# Designing a minibinder against a Bacteroidota DUF922 protein

A phenylalanine on one of the target's helices sits where the two binding elements of the starting design meet. The target is a DUF922 domain-containing protein from Bacteroidota, and the 74-residue minibinder lays a helix against that helix while pairing a strand with a neighboring target strand.

Target sequence: MKSSKILIQFFTLLISLNLFSQKIIVNGQESNGKLTWDDFTGKADKSTPFKAFTSFRYKTKIEGISFVGDTAIINGYEVILELDPKKSWAIKDEVSDELLVHEQGHFNIGILCIREIMEKFKQTKFTKSNFSQLLSNLFKSTTNKYSELTLNYDKETDHSKNKVQQAKWNKFFTEELKGTN

Starting binder: EDDDDFDDELERALRKALKALDEDGSARLRMTIEFEMSSNEDGPKITIEIRFERLNPDDDDIFFISPKRPRRRR

The two are predicted to dock like this:
Amino acid sequence: MKSSKILIQFFTLLISLNLFSQKIIVNGQESNGKLTWDDFTGKADKSTPFKAFTSFRYKTKIEGISFVGDTAIINGYEVILELDPKKSWAIKDEVSDELLVHEQGHFNIGILCIREIMEKFKQTKFTKSNFSQLLSNLFKSTTNKYSELTLNYDKETDHSKNKVQQAKWNKFFTEELKGTN
Amino acid sequence: EDDDDFDDELERALRKALKALDEDGSARLRMTIEFEMSSNEDGPKITIEIRFERLNPDDDDIFFISPKRPRRRR
């Protein structure tokens, strides 16, 4: 009888440990998120003053949502961040190591975004009555936060031209990302 | 109202899906929500796909929600 309860509890814990997956994809392969200019394979848009452009996307997949009473049961949750290889571009003979650090900052914001989405999802107590509102608010608040962070990043760094501000942001990313390595 | 269009569309999609799930006790909800962000000022683009995952494979309800264009930031 004690062994049966311990086995059931262990099985439940093991299933919970298998529910969450977080990945970063660069150039079609799983990555630690560090970029090189070779990862920017898109067609350059020379009609703008920019020498590089970073586009990324993330997908969240929520598998097997059902309810036992008011409690939500979720069979799987995955977040995948991907650098968009067709929409991320660079004018290769006009870019620099310093500009790469700047574009890495944009992708780092994506990494912070999917990290926060995952942590918020893990911490949310979904119920039948609150599921739609809480899940919607989770994406709204997180998307708005990191969209504003992206805008402030370019505004403060003047698109990499303000070296003092760029250095402050580089330190911010280094400190924030230490917890995820 | 315009400031809440993204929230309203996603929440309405989720409520519709949950209502259908509640009416069909043999189904589970499967969702894929995709966000695209870029280094320009256009803001994020959102693609939402919500599917039922049926216990009976002959009952497959899938619907897509086309996101509204996100509000441009300044």

All structures and binding outcomes here are computed, not measured. Each candidate is compared with its parent, the best design so far.

## 1. D22N/S39D/E41D

Binder Asp22 forms a salt bridge with target Lys128, Ser39 contacts target Thr54 and His106, and Glu41 grazes target Leu151. Introducing D22N/S39D/E41D is predicted to leave binding about the same, so the parent stays.

Asn22 hydrogen-bonds to Lys128, Asp39 only brushes target Phe56, and Asp41 has no steady contact. The strand also slips, with binder Met31 replacing Leu29 as the backbone partner of target Gly64 and Ile65.

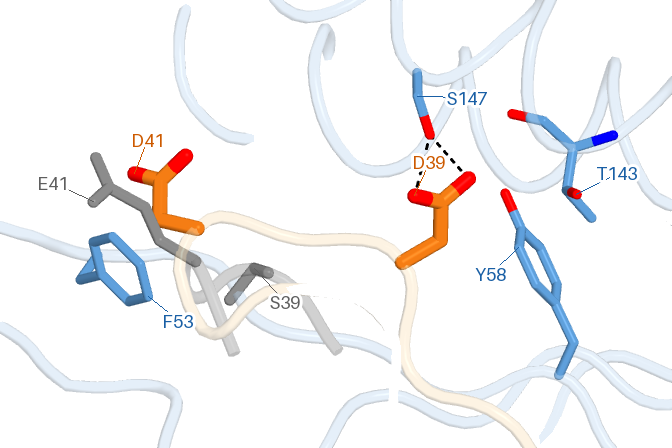
S39D/E41D near target Phe53, Tyr58, Thr143 and Ser147, with the old binder laid onto the new pose; old side chains are gray, new ones orange and target residues blue. Only one of the repeated predictions is pictured each time, with dashes for its possible hydrogen bonds; the text follows the consensus of the predictions, so the two can differ.

## 2. R28W/M31Y/F35M

Binder Arg28 touches target Gly64, Met31 packs against target Ile62, Ile65 and Phe131, and Phe35 meets target Tyr58 and Phe139. With R28W/M31Y/F35M, predicted binding deteriorates, and the parent is kept.

No reliable pose emerges. Tyrosine may be too bulky or polar for the hydrophobic surroundings of position 31, but any of the changes could be responsible.

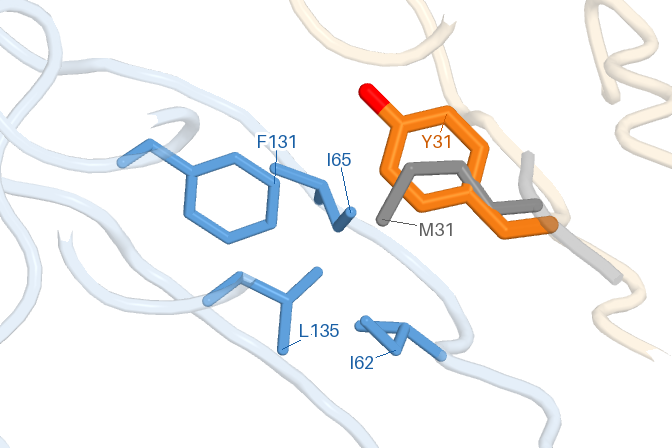
M31Y beside target Ile62, Ile65, Phe131 and Leu135.

## 3. L21Y/S39R/K45E

Binder Leu21 rests on target Phe67, Ser39 contacts target Thr54 and His106, and Lys45 lies near the like charge of target Lys87. If you make L21Y/S39R/K45E, predicted binding goes up, and this becomes the parent.

Tyr21 adds a contact with target Ser66 and a hydrogen bond to the Phe67 backbone. Arg39 lies along target Phe53, Phe56, His106 and Thr150, where its long chain and flat guanidinium suit the aromatic surface. Glu45 has no steady contact but removes a likely repulsion. Any of these may help. The strand slips as in candidate 1, so the slip alone is unlikely to explain the gain.

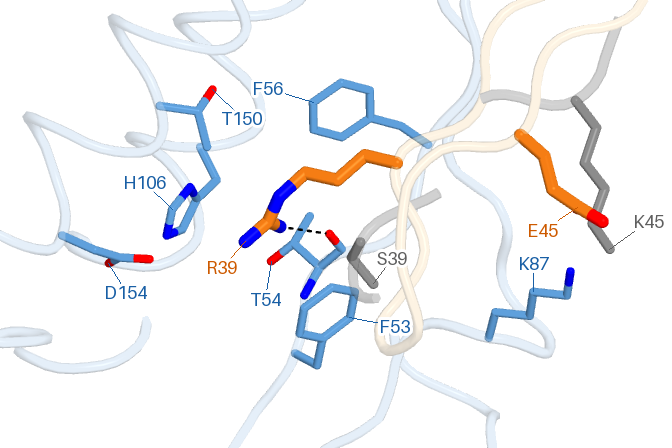
S39R/K45E with target Phe53, Thr54, Phe56, Lys87, His106, Thr150 and Asp154, the old binder laid onto the new pose.

## 4. D7K/F35L/M37V

Binder Asp7 forms a salt bridge with target Lys140. In the shifted pose, Phe35 packs against target Phe139, and Met37 against target Tyr58 and Thr143. The D7K/F35L/M37V form is predicted to perform better than the parent and replaces it.

Lys7 gives up the salt bridge, but touches target Ser136 and Lys140 and hydrogen-bonds to Asn137. Leu35 and Val37 keep their backbone pairing and aromatic partners. Smaller side chains may fit more easily here, and valine favors strands, though no change is tested alone.

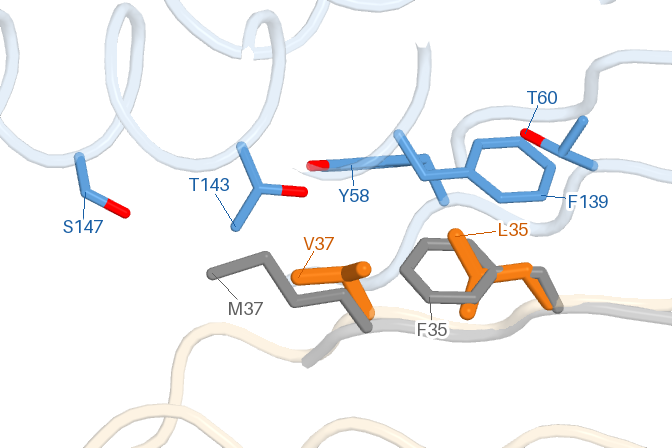
M37V/F35L among target Tyr58, Thr60, Phe139, Thr143 and Ser147.

## 5. R30Q

Binder Arg30, early in the strand, lies against target Gly64. Under R30Q, predicted binding is essentially unaffected, and the parent stays.

Gln30 keeps the contact, suggesting that a positive charge is unnecessary here.

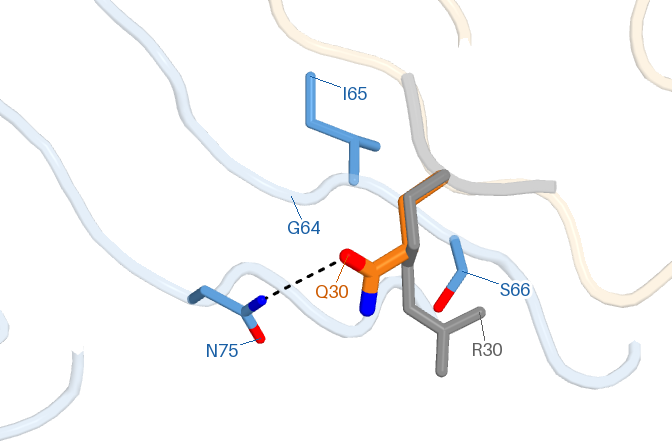
R30Q beside target Gly64, Ile65, Ser66 and Asn75.

## 6. R30E

The same Arg30, touching target Gly64, now becomes glutamate. Adding R30E should make binding weaker by prediction, so arginine remains.

Glu30 keeps the contact and even gains a hydrogen bond to target Asn75. Since similarly sized glutamine is tolerated, the negative charge is the likely problem, perhaps because target Glu63 is nearby.

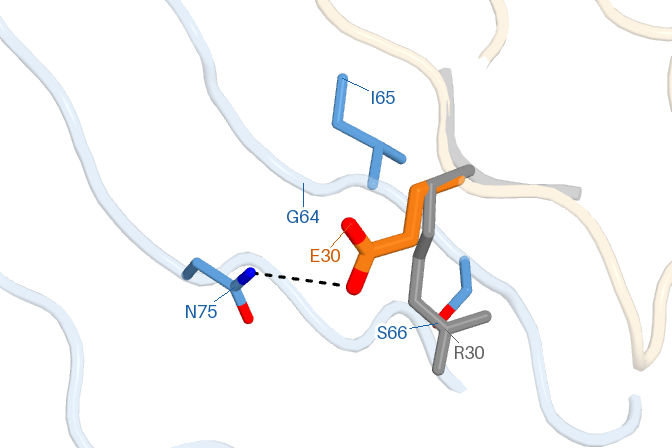
R30E beside target Gly64, Ile65, Ser66 and Asn75.

## 7. K7E/Y21L/F63S

Binder Lys7 contacts target Ser136, Asn137 and Lys140, Tyr21 contacts target Ser66 and Phe67, and Phe63 has no steady target partner. Introducing K7E/Y21L/F63S is expected to leave binding intact, and the parent stays.

Glu7 forms a salt bridge with Lys140, while Leu21 keeps only the Phe67 packing. Neither Lys7 nor Tyr21 appears essential, although gains and losses could be canceling.

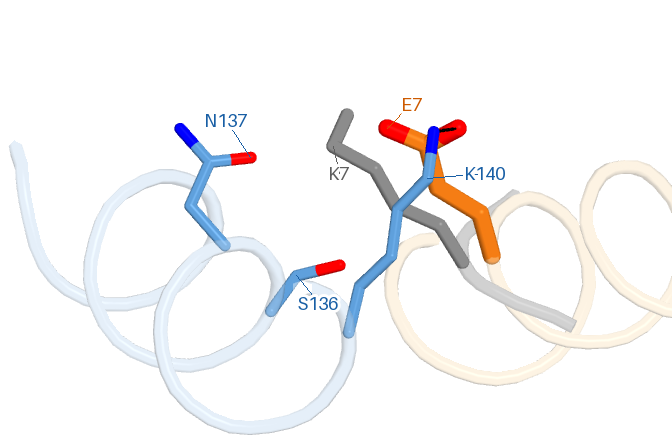
K7E with target Ser136, Asn137 and Lys140.

## 8. L29I/R30E/E41K

Binder Leu29 grazes target Ile65 and Ser66, and Arg30 touches target Gly64. Glu41 packs against target Asp45, Phe53 and Trp89, hydrogen-bonding to the tryptophan. For L29I/R30E/E41K, predicted binding deteriorates sharply, and the parent is kept.

Ile29 and Glu30 touch much the same surface as before. Lys41 turns a like-charge pairing with Asp45 into a salt bridge but loses both aromatic contacts, and binder Thr32 and Asn40 lose hydrogen bonds to the target. These losses may compound the cost of R30E.

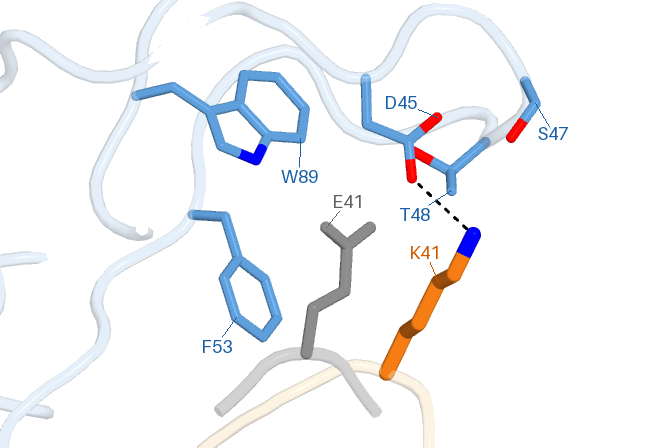
E41K near target Asp45, Ser47, Thr48, Phe53 and Trp89.

## 9. L10M/M31I/I33E

Binder Leu10 packs against target Ser136 and Phe139, Met31 against target Ile65, and Ile33 against target Ile65 and Phe131. If you make L10M/M31I/I33E, predicted binding goes down steeply, so the parent stands.

The model cannot place the binder with confidence. Glu33 is the leading suspect, since it would bury a charge among hydrophobic side chains.

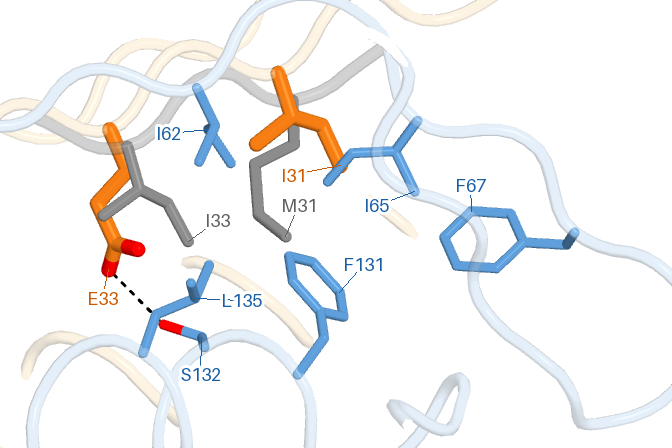
I33E/M31I with target Ile62, Ile65, Phe67, Phe131, Ser132 and Leu135.

## 10. L10Q/I33V/R39K

Binder Leu10 touches target Ser136 and Phe139, Ile33 touches target Ile65 and Phe131, and Arg39 spans target Phe53, Phe56, His106 and Thr150. The L10Q/I33V/R39K form is predicted to perform far worse than the parent, which stays.

The pose is again uncertain. Glutamine adds polarity, valine offers less packing surface and lysine lacks arginine's flat head, so several contacts may weaken together.

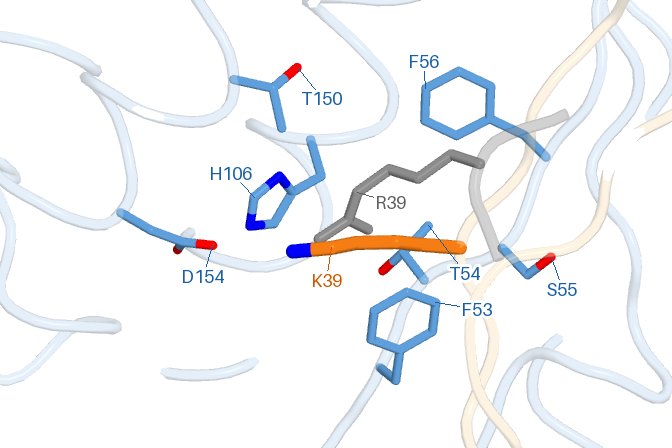
R39K, with the variant laid onto the parent's pose, beside target Phe53, Thr54, Ser55, Phe56, His106, Thr150 and Asp154.

## 11. R28S

Binder Arg28 sits in the loop before the strand and, in this parent, has no steady target contact. With R28S, predicted binding improves, and the change is carried forward.

Ser28 makes no steady contact either, and a few contacts along the binder helix disappear. The interface does not explain the gain; an effect on the binder's own loop is possible.

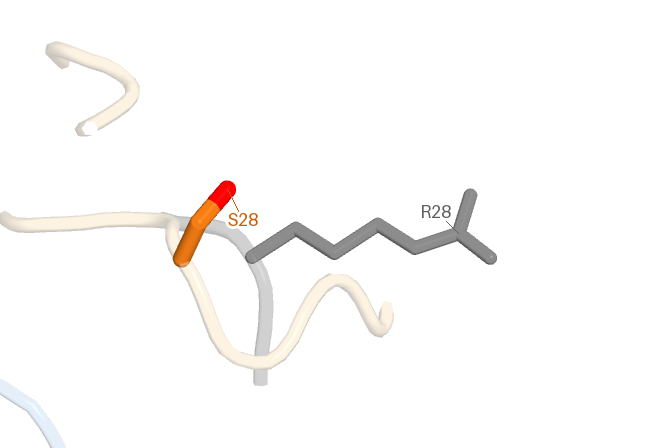
R28S, with no target residue close enough to be drawn.

## 12. E34D/E36W/P44L

Binder Glu34 lies against target Lys61 and Glu36 against target Arg57, while Pro44 has no steady contact. Adding E34D/E36W/P44L is expected to make binding much weaker, and the parent is kept.

Asp34 gains a salt bridge with target Lys59, Trp36 leaves Arg57 for Lys59, and Leu44 brushes target Thr143 and Ser147. Possible costs are aspartate's poor fit to strands, the loss of an acid beside this basic surface, and a changed backbone without the proline.

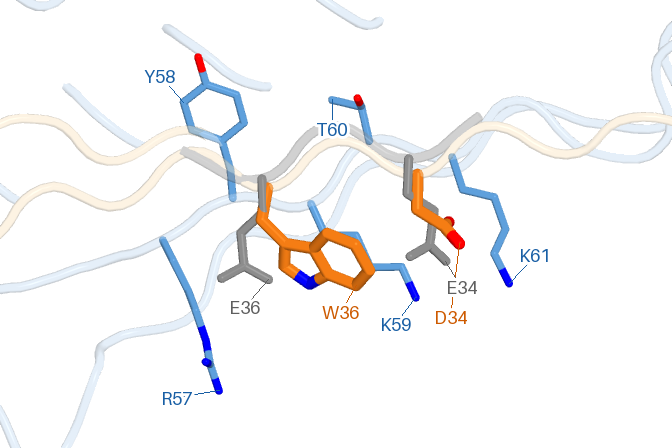
E34D/E36W along target Arg57, Tyr58, Lys59, Thr60 and Lys61.

## 13. I33E/E34D/P44L

Binder Ile33 now packs against target Ile65, Phe131 and Leu135, Glu34 touches target Lys61, and Pro44 has no steady partner. Introducing I33E/E34D/P44L is predicted to lower binding greatly, so the parent stays.

No dependable pose results. Candidate 12 keeps a pose with both E34D and P44L, which points toward Glu33 as the cause of losing it.

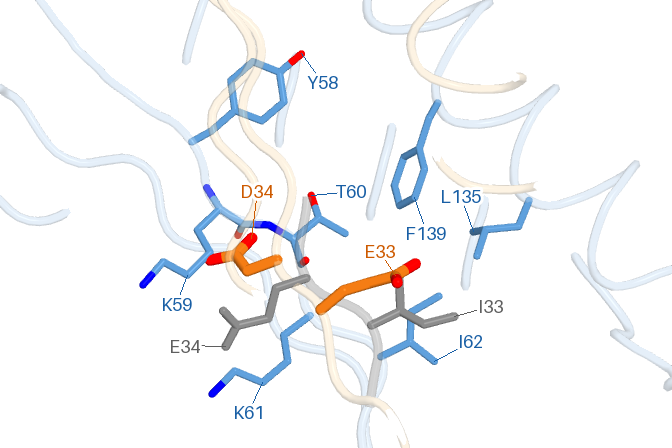
I33E/E34D, with the variant laid onto the parent's pose, near target Tyr58, Lys59, Thr60, Lys61, Ile62, Leu135 and Phe139.

## 14. E1M/M31V/I33E

Binder Glu1 has no steady contact, Met31 rests on target Ile65, and Ile33 meets target Ile65, Phe131 and Leu135. For E1M/M31V/I33E, predicted binding deteriorates severely, and the parent remains.

As with the earlier Glu33 candidates, the binder has no trustworthy placement. A buried charge is the likely shared cause, so the effect of Val31 cannot be judged.

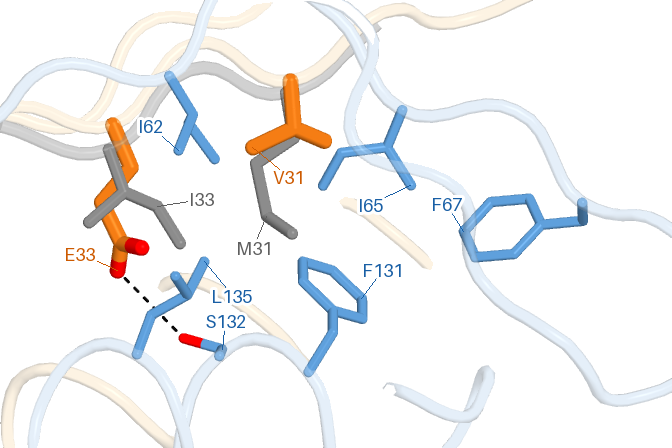
I33E/M31V with target Ile62, Ile65, Phe67, Phe131, Ser132 and Leu135.

## 15. D3E/L14M/E36L

Binder Asp3 hydrogen-bonds to target Asn144, Leu14 packs against target Ser132 and Leu135, and Glu36 touches target Arg57. If you make D3E/L14M/E36L, predicted binding goes far down, and the parent is kept.

Without a reliable pose, the cause is unclear. Methionine may fit between the helices less well than leucine, and Leu36 removes an acid next to Arg57.

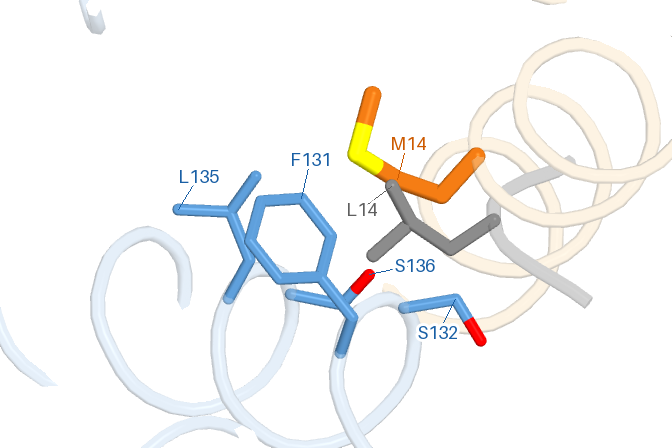
L14M beside target Phe131, Ser132, Leu135 and Ser136.

## The resulting design

Candidate 11 is the best overall, carrying D7K/L21Y/R28S/F35L/M37V/S39R/K45E. Its modelled interface is confident, and it is predicted to bind far better than the start.

Final binder: EDDDDFKDELERALRKALKAYDEDGSASLRMTIELEVSRNEDGPEITIEIRFERLNPDDDDIFFISPKRPRRRR

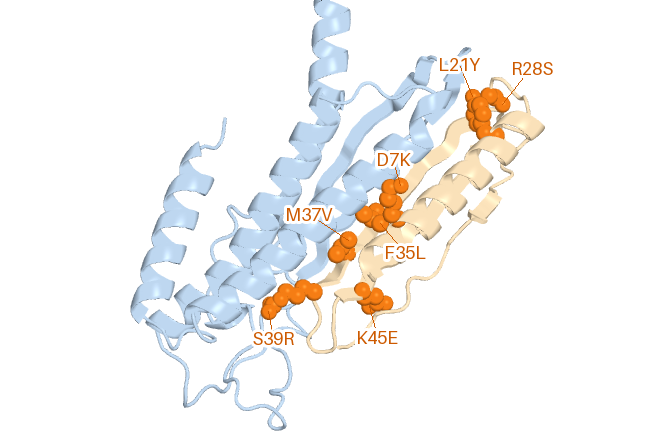
The final complex, with the target pale blue, the binder pale orange and side chains that differ from the start as orange spheres.

## What this target wants

The predictions favor a binder strand whose positions 31, 33, 35, 37 and 39 pair with the target backbone from Ile65 back to Phe56. Hydrophobic side chains line it: Met31 on target Ile65, Ile33 on target Ile65, Phe131 and Leu135, Leu35 on target Phe139, and Val37 on target Tyr58. Binder leucines 10, 14 and 18 cover the same patch from the helix, and position 21 takes tyrosine or leucine against target Phe67.

At the far end, the models favor binder Arg39, which lies along target Phe53, Phe56 and His106 and forms a salt bridge with target Asp154 in the final design. They also favor keeping Glu41 against target Trp89, and glutamates 34 and 36 beside target Lys61 and Arg57, though these preferences rest on combined changes. Binder position 7 appears to accept either charge, and serine is preferred to arginine at 28.

The predictions argue against an acid at binder position 30 and, from combined changes, against a charge at 33. A new salt bridge or hydrogen bond is not enough to justify a change, since several candidates gain one while predicted binding falls.